Antibody Fv variants against nitrogen regulatory protein P-II

A helical glutamate, held between arginines from both antibody chains, distinguished the modelled binding site on bacterial nitrogen regulatory protein P-II. All structures and effects described here were computed, and none was confirmed by experiment.

Target sequence: MAEMQMVLIVCDAGVTARVTEIINEAGAPGYTVLHDATGKGESGPRENTPIWPGLNSVILCAVPADCVPNIREGLDALRKQRSARHLPLKMFVWALEEAH

Starting Fv: VH: QVQLVQSGAEVKKPGSSVKVSCKASGGNLEFRRTGWVRQAPGQGLEWVGSVLAFTGKANYARKFQGRVTITADKSSNIAYMELTSLRFEDTAVYYCARQERFRTPENPDRVYFALAVWGQGTTVTVSS VL: QSALTQPPSASGSPGQSVTISCTGTYNDKKPINDISWYQQHAGKVPKLMIFEARHRISGVPDRFSGSKSGNTASLTVSGLQAEDEADYYCSSYDRATRLYVFGGGTKLTVL

A model of the two together, with the target as the first chain:
Amino acid sequence: MAEMQMVLIVCDAGVTARVTEIINEAGAPGYTVLHDATGKGESGPRENTPIWPGLNSVILCAVPADCVPNIREGLDALRKQRSARHLPLKMFVWALEEAH
Amino acid sequence: QVQLVQSGAEVKKPGSSVKVSCKASGGNLEFRRTGWVRQAPGQGLEWVGSVLAFTGKANYARKFQGRVTITADKSSNIAYMELTSLRFEDTAVYYCARQERFRTPENPDRVYFALAVWGQGTTVTVSS
Amino acid sequence: QSALTQPPSASGSPGQSVTISCTGTYNDKKPINDISWYQQHAGKVPKLMIFEARHRISGVPDRFSGSKSGNTASLTVSGLQAEDEADYYCSSYDRATRLYVFGGGTKLTVL
Repeated sequence: MAEMQMVLIVCDAGVTARVTEIINEAGAPGYTVLHDATGKGESGPRENTPIWPGLNSVILCAVPADCVPNIREGLDALRKQRSARHLPLKMFVWALEEAH
Repeated sequence: QVQLVQSGAEVKKPGSSVKVSCKASGGNLEFRRTGWVRQAPGQGLEWVGSVLAFTGKANYARKFQGRVTITADKSSNIAYMELTSLRFEDTAVYYCARQERFRTPENPDRVYFALAVWGQGTTVTVSS
Repeated sequence: QSALTQPPSASGSPGQSVTISCTGTYNDKKPINDISWYQQHAGKVPKLMIFEARHRISGVPDRFSGSKSGNTASLTVSGLQAEDEADYYCSSYDRATRLYVFGGGTKLTVL
């Protein structure tokens, strides 16, 4: 069995659908999306107010380790799209032990 | 139901190039990998490479590296394979094929891949 | 890249069973993964029959069965019929490199 890793992606809510397609193409067996997340980054607060519009999504997926480079590749391509070029898109990866 | 329809047969001279197209209908190519497989007369199936239209990134079998370019146009839903510096041994039928995802009940944490949908093939003949 | 070895031919009489092997080579010491079987009648396009070693695609007769043990996958055709005469290919997929490998193919003859 391939070593499992957890992938956490924090992205602008507007690109959530494309992010889920990326992780599915890479071979993710499933994922969980936390919608309407707030936070703060270099561009200021993301609280979906008239002054600070926009919210984030947080996506969690446990994947075989050999999927991770392909997810990263897809997210890099997403960052290059005009509609996503300046939006939040972060990926974090850590190793998992087997769980029951 | 996704169908793949390929461009027509081509006759080419050695040293030239060929570009074969593969149009999908009934489904979008953007997030499904499109591959290319060739078969010389009387021979087996041989993997050429593939592309994912969303990334624009292709992956090539080592034998074809440097001579093949595989691309896809998301807006027209067409994938292309271009093979350059044609030789007599490049005479073959060239198939496009769509990769699909599969799951099994006994291993729910894995996704499996196979080439589920095939185009009709494009015959490329390299002759002088 | 890995290579897949198949016998070049196999044969049987109607009603018999025939097994076609597909063995991965150890050039890179990787196990065979995402094993699929394709049937190709003469002059026709390949057709996916089995994914992940033993799972039949919808519409494939249950006389076609697959298995895997170690680095060898097997396709068994039981109750052999004239229309089973075709070329059969195994294939493996490496998701890290996004590359498929095909076996050399087995010509199945119904005697």

Numbering is sequential along each chain. Antibody residues are marked VH or VL, and unmarked residues belong to the target. At the start, that glutamate, Glu25, formed salt bridges with VH Arg33 and VL Arg98 and lay against VH Leu52. Nearby, VH Phe31 rested on Glu21, and VH Phe54 covered Ile22, Ala77, Leu78 and Gln81. Each variant was made from and compared with the baseline, the best design up to that point.

With serine in place of VH Asn28 and glutamine in place of VH Arg103, predicted affinity increased. VH position 28, in CDR-H1, had no stable target contact before or after. In CDR-H3 the arginine had also been unengaged, whereas the glutamine lay against Pro29 and hydrogen-bonded to its backbone. A shorter, neutral amide may have suited this target loop better, although neither replacement was tested alone. Both entered the baseline.

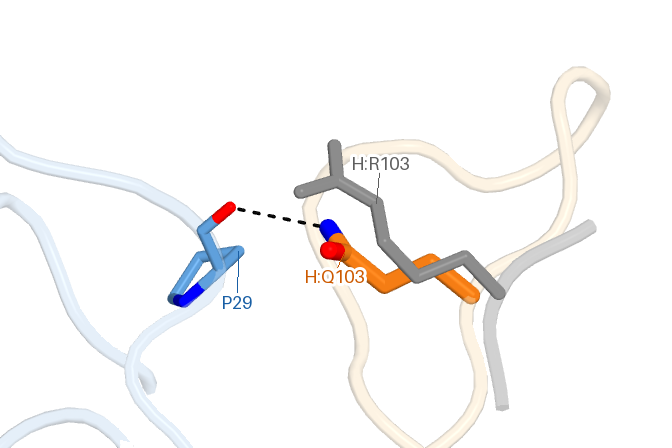
Glutamine (orange) in place of VH Arg103 (gray), with target Pro29 (blue). Each close-up shows one of several predicted models, with close polar atoms joined by dashes; the description keeps to bonds found in a majority of the models.

A variant with arginine in place of VH Lys57, asparagine in place of VH Val111 and asparagine in place of VL Arg98 came out far behind in the prediction. VH Arg57 preserved the salt bridge to Glu73, and VH Asn111 traded packing against Pro29 for hydrogen bonds to the backbone of Asn24 and Ala28. VL Arg98 had bridged Glu25 and Glu73 and hydrogen-bonded to Asn70, which its successor only grazed. Elsewhere, VH Arg33 lost Glu25, while VH Arg101 paired with Glu21 and Glu25. Removing a long cation from between the glutamates was a plausible cause, but it was not isolated.

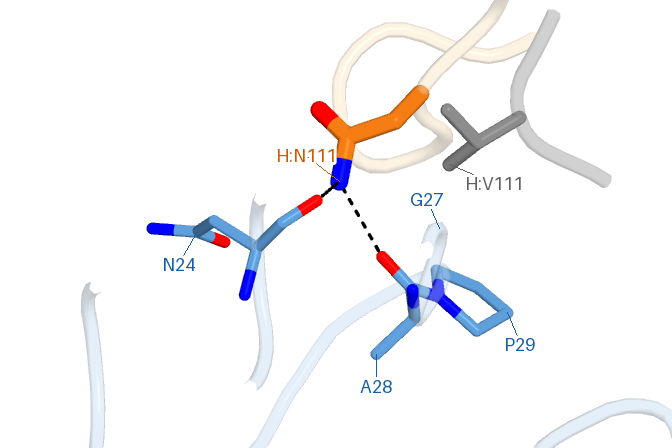
Asparagine in place of VH Val111, with target Asn24, Gly27, Ala28 and Pro29.

Asparagine in place of VH Asp109 left predicted affinity essentially unchanged. The CDR-H3 aspartate had skimmed Met4, Pro29 and Pro64, and the asparagine settled against Met4. The negative charge appeared to matter little, and the baseline stood.

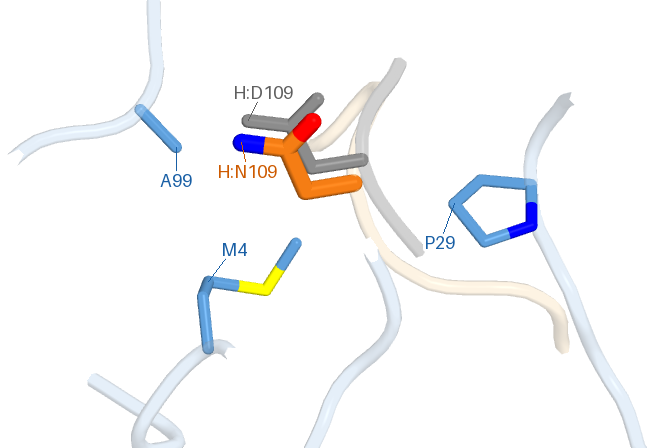
Asparagine in place of VH Asp109, with target Met4, Pro29 and Ala99.

Isoleucine in place of VL Arg95 was expected to help. This CDR-L3 position kept its backbone hydrogen bond to Asn70 and gained packing against Ala26 and Cys67, while neighbouring VL Ala96 came to rest on Asp66. An aliphatic side chain probably matched the small, nonpolar Ala26 and Cys67 better than a charged one. The replacement was carried forward.

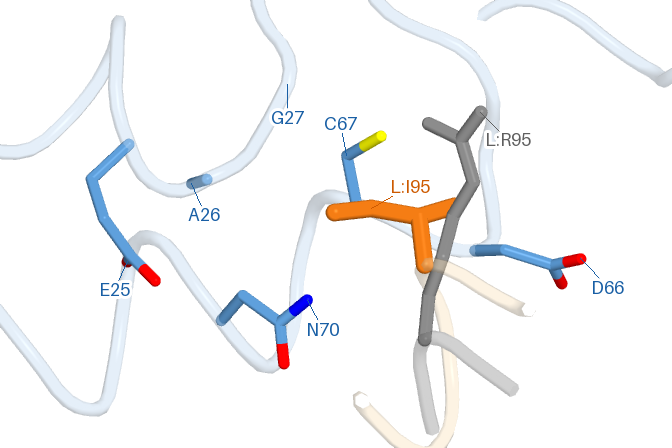
Isoleucine in place of VL Arg95, with target Ala26, Asp66, Cys67 and Asn70.

Leucine in place of VL Ile95 came out about level in the prediction. The backbone bond to Asn70 persisted, but the packing against Ala26 and Cys67 disappeared, as did that of VL Ala96 against Asp66. New contacts elsewhere, including a salt bridge from VH Lys57 to Glu73, may have compensated, or aliphatic character may have mattered more than exact fit. Isoleucine stayed.

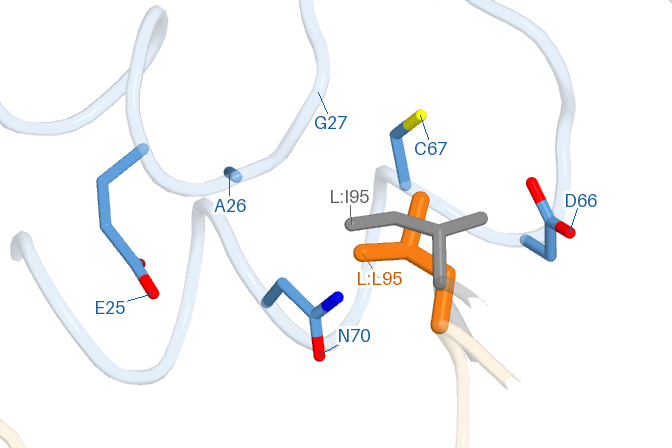
Leucine in place of VL Ile95, with target Ala26, Asp66, Cys67 and Asn70.

Combining isoleucine in place of VH Leu29, arginine in place of VH Gln103 and arginine in place of VL Ile95 decreased predicted affinity. VH position 29 held no lasting contact in either form. VH Arg103 lost the hydrogen bond to Pro29, and VL Arg95 exchanged nonpolar packing for a hydrogen bond to the Gly27 backbone. Both arginines reversed earlier replacements, so the decline was consistent with the earlier gains, and the variant was set aside.

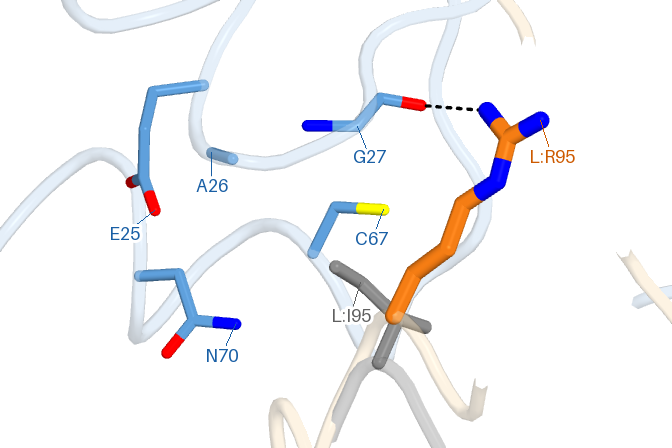
Arginine in place of VL Ile95, with target Ala26, Gly27, Cys67 and Asn70.

With methionine in place of VH Arg101 and threonine in place of VL Arg98, the Fv was expected to be a weaker binder. VH Arg101 had hydrogen-bonded to the backbone of Asn24 and Ala28, whereas methionine, whose side chain has no donor, simply leaned on Glu25. The short threonine kept none of the contacts with Glu25, Asn70 or Glu73. Either loss of polar interactions could have been responsible, and both arginines were retained.

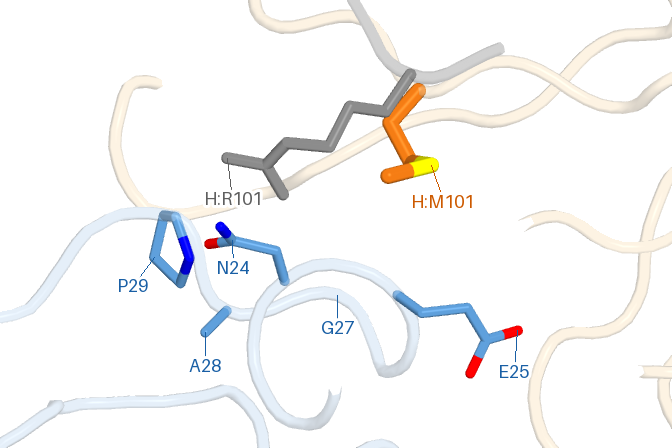
Methionine in place of VH Arg101, with target Asn24, Glu25 and Ala28.

A variant with isoleucine in place of VH Leu29, tyrosine in place of VH Arg110 and isoleucine in place of VL Asp94 came out ahead in the prediction. The tyrosine in CDR-H3 only brushed Pro29, as the arginine had, and the other positions made no stable target contact before or after. The contacts did not explain the gain, and no single replacement could be credited. All three joined the baseline.

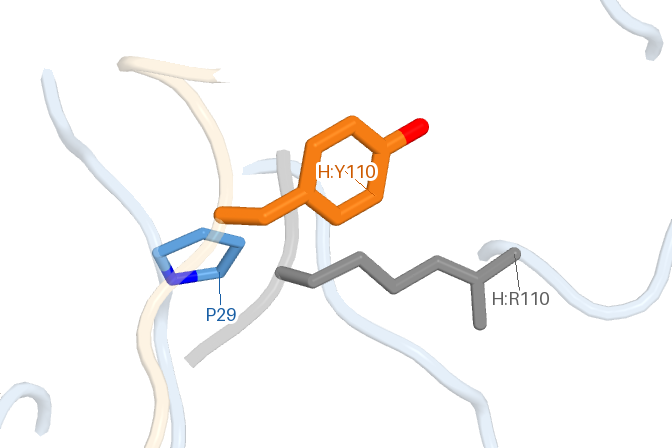
Tyrosine in place of VH Arg110, with target Pro29.

Lysine in place of VH Phe113 was expected to hurt. The CDR-H3 ring had lain over Gly27, and lysine gave this up for a hydrogen bond to the Glu25 backbone. Glycine leaves the main chain exposed, and a flat ring probably covered that surface better than a flexible, charged side chain. Phenylalanine was kept.

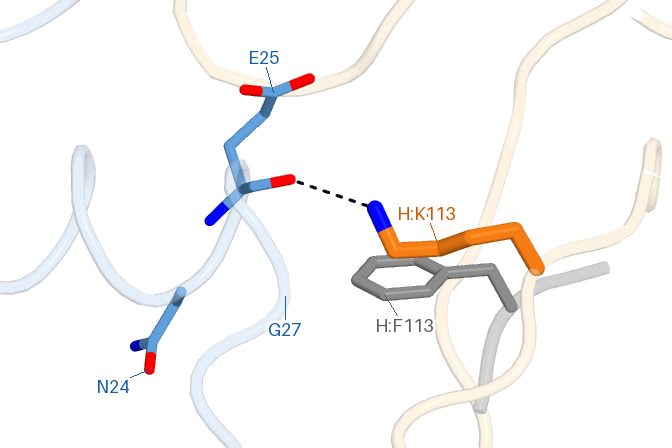
Lysine in place of VH Phe113, with target Asn24, Glu25 and Gly27.

With proline in place of VH Arg101 and methionine in place of VH Tyr110, predicted affinity decreased sharply. Methionine reached Pro64, but proline lost the arginine's packing against Asn24. The salt bridges from VH Arg32 to Glu21 and from VL Arg98 to Glu73 also vanished. Proline restricts the backbone and may have distorted CDR-H3, though its effect could not be separated from that of the methionine.

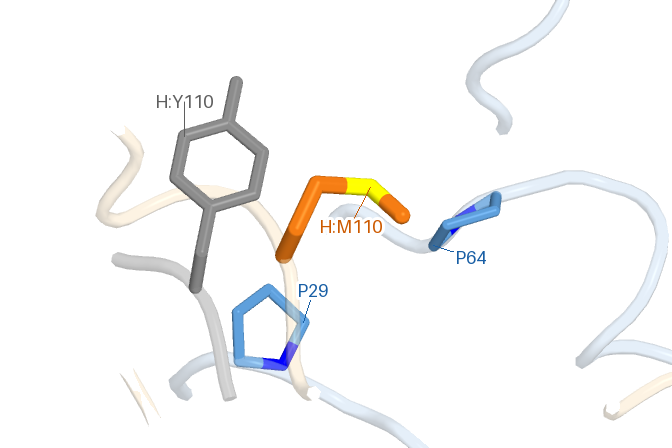
Methionine in place of VH Tyr110, with target Pro29 and Pro64.

An Fv carrying arginine in place of VH Phe31, asparagine in place of VH Thr55 and isoleucine in place of VH Lys57 was expected to be a much weaker binder. In the baseline, the CDR-H1 phenylalanine lay against Arg18 and Glu21, while the CDR-H2 threonine and lysine met Ala77 and Glu73, respectively. The variant could not be placed reliably on the target, so its own contacts were unknown.

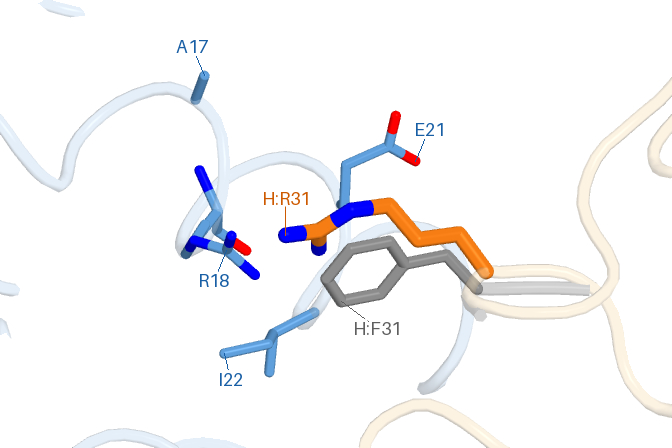
Arginine in place of VH Phe31, laid onto the baseline pose, with target Ala17, Arg18, Glu21 and Ile22.

On its own, arginine in place of VH Phe31 also came out far behind in the prediction. Again no dependable binding arrangement emerged, so this replacement was sufficient for a large loss, although that did not clear its earlier partners. The likely cost was the ring's packing against Arg18 and Glu21, perhaps compounded by a positive charge close to Arg18. Neither variant was adopted.

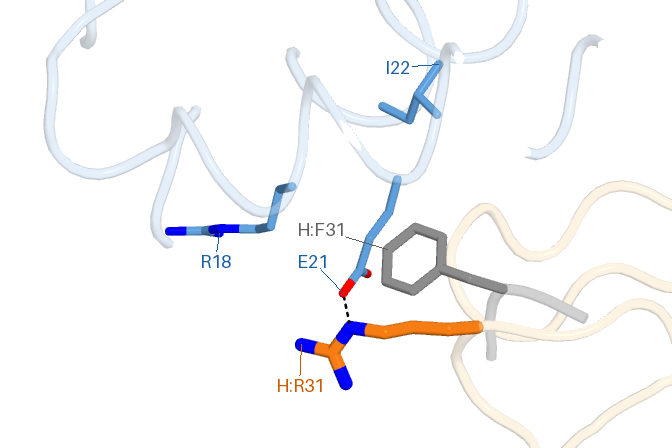
Arginine in place of VH Phe31, with target Arg18, Glu21 and Ile22.

Asparagine in place of VH Asp109, together with lysine in place of VL Asn33, made little difference to predicted affinity. VH position 109 remained in only glancing contact with Pro29. In CDR-L1, the lysine formed a salt bridge with Asp66 where the asparagine had had no regular partner, but the baseline was not displaced.

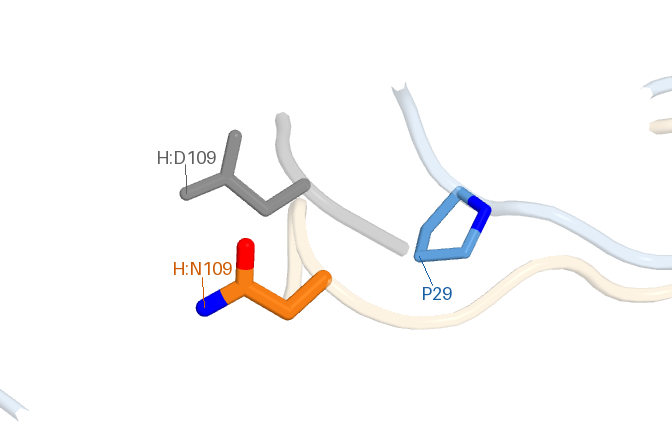
Asparagine in place of VH Asp109, with target Pro29.

Taken alone, lysine in place of VL Asn33 was likewise expected to be neutral. The salt bridge to Asp66 formed again. Such a pair may repay little more than the cost of stripping water from its charges and ordering the lysine. The replacement was not kept.

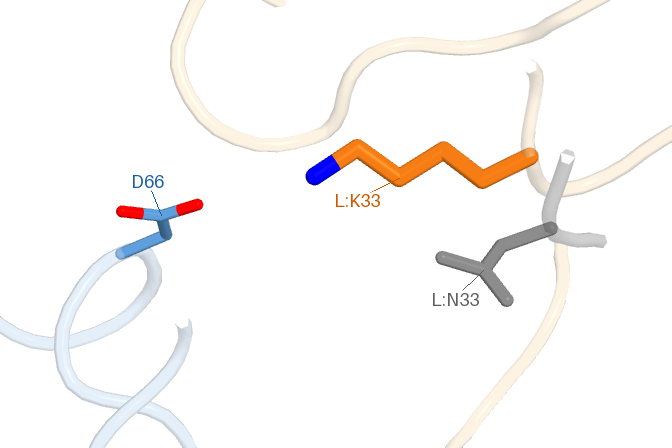
Lysine in place of VL Asn33, with target Asp66.

With proline in place of VL Lys29, predicted affinity held roughly steady. Neither residue engaged the target consistently, and this part of CDR-L1 apparently tolerated a stiffer backbone. The baseline retained lysine.

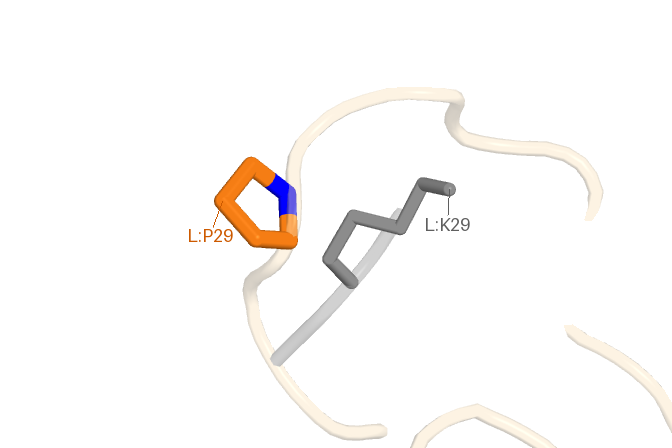
Proline in place of VL Lys29, with no target residue near enough to be drawn.

Tyrosine in place of VH Phe54, leucine in place of VH Val111 and glycine in place of VL Ala96 were together expected to hurt severely. The phenylalanine had occupied the largely nonpolar patch around Ile22 and Leu78, the valine had covered Gly27 and Pro29, and the alanine had met Asp66. No trustworthy complex was obtained for the variant. A buried hydroxyl, a crowded target loop and a looser CDR-L3 were all possible causes.

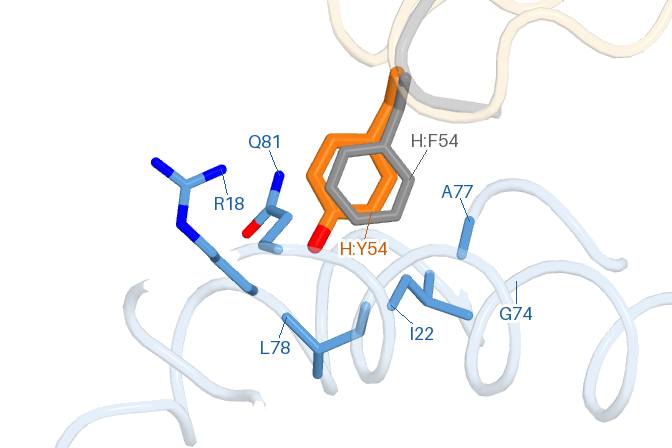
Tyrosine in place of VH Phe54, laid onto the baseline pose, with target Ile22, Ala77, Leu78 and Gln81.

With glycine in place of VH Phe31, isoleucine in place of VH Arg33 and isoleucine in place of VH Phe113, predicted affinity decreased steeply. The variant lacked the ring beside Arg18 and Glu21, a charged partner for Glu25 and the ring over Gly27, and its position on the target was uncertain. The result agreed with the single replacements of both phenylalanines but left the contribution of VH Arg33 unresolved.

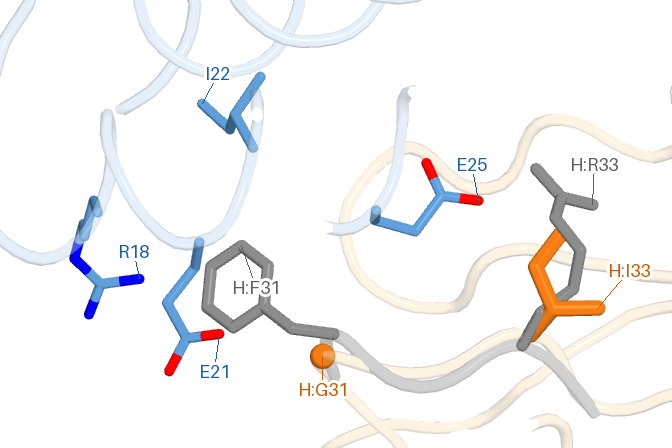
Glycine in place of VH Phe31 and isoleucine in place of VH Arg33, with target Arg18, Glu21, Ile22 and Glu25.

Lysine in place of VL Leu99 came out about even with the baseline in the prediction. Although adjacent to VL Arg98, this position made no persistent target contact with either side chain. VH Asp109 gained packing against Met4 without evident benefit, and leucine remained.

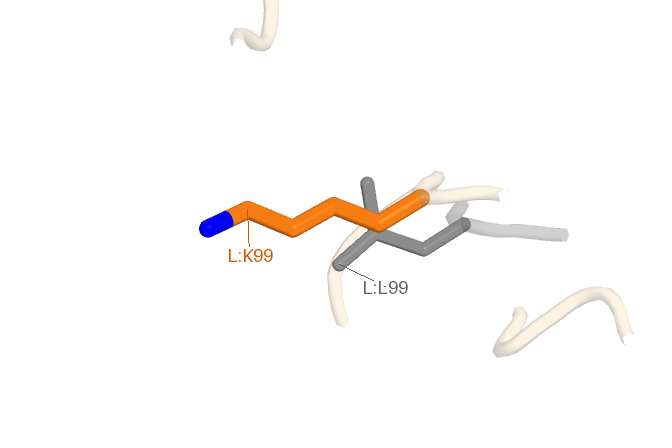
Lysine in place of VL Leu99, with no target residue near enough to be drawn.

The best design overall carried VH Ser28, VH Ile29, VH Gln103, VH Tyr110, VL Ile94 and VL Ile95. It was expected to be a much stronger binder than the starting Fv, and its interface was modelled with confidence.

Final Fv: VH: QVQLVQSGAEVKKPGSSVKVSCKASGGSIEFRRTGWVRQAPGQGLEWVGSVLAFTGKANYARKFQGRVTITADKSSNIAYMELTSLRFEDTAVYYCARQERFQTPENPDYVYFALAVWGQGTTVTVSS VL: QSALTQPPSASGSPGQSVTISCTGTYNDKKPINDISWYQQHAGKVPKLMIFEARHRISGVPDRFSGSKSGNTASLTVSGLQAEDEADYYCSSYIIATRLYVFGGGTKLTVL

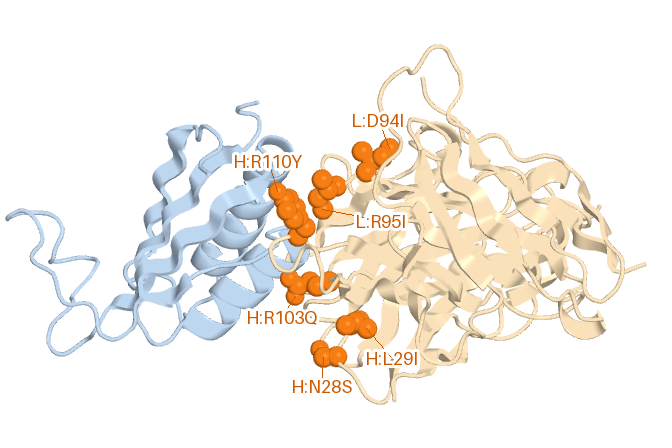
The whole final complex, with the target in pale blue, the Fv in pale orange and side chains that differ from the start as orange spheres.

Overall, the predictions favored aromatic rings against the target's helices and adjoining loop, with positive charges facing its glutamates. Single replacements supported VH Phe31 against Arg18 and Glu21, VH Phe113 over Gly27, and an aliphatic residue at VL position 95 near Ala26 and Cys67. Evidence for the other positions came from contacts and combined replacements. It pointed to VH Phe54 on the nonpolar patch, VH Arg33 at Glu25, VL Arg98 spanning Glu25, Asn70 and Glu73, and VH Arg101 at Asn24, with the neutral amide of VH Gln103 and the compact VH Val111 at Pro29.

The predictions disfavored a positively charged residue in place of VH Phe31 or VH Phe113, as well as every combination that removed VL Arg98 or VH Arg101. An added salt bridge to Asp66 brought no clear advantage, and hydrogen bonds gained at the expense of nonpolar packing accompanied lower predicted affinity.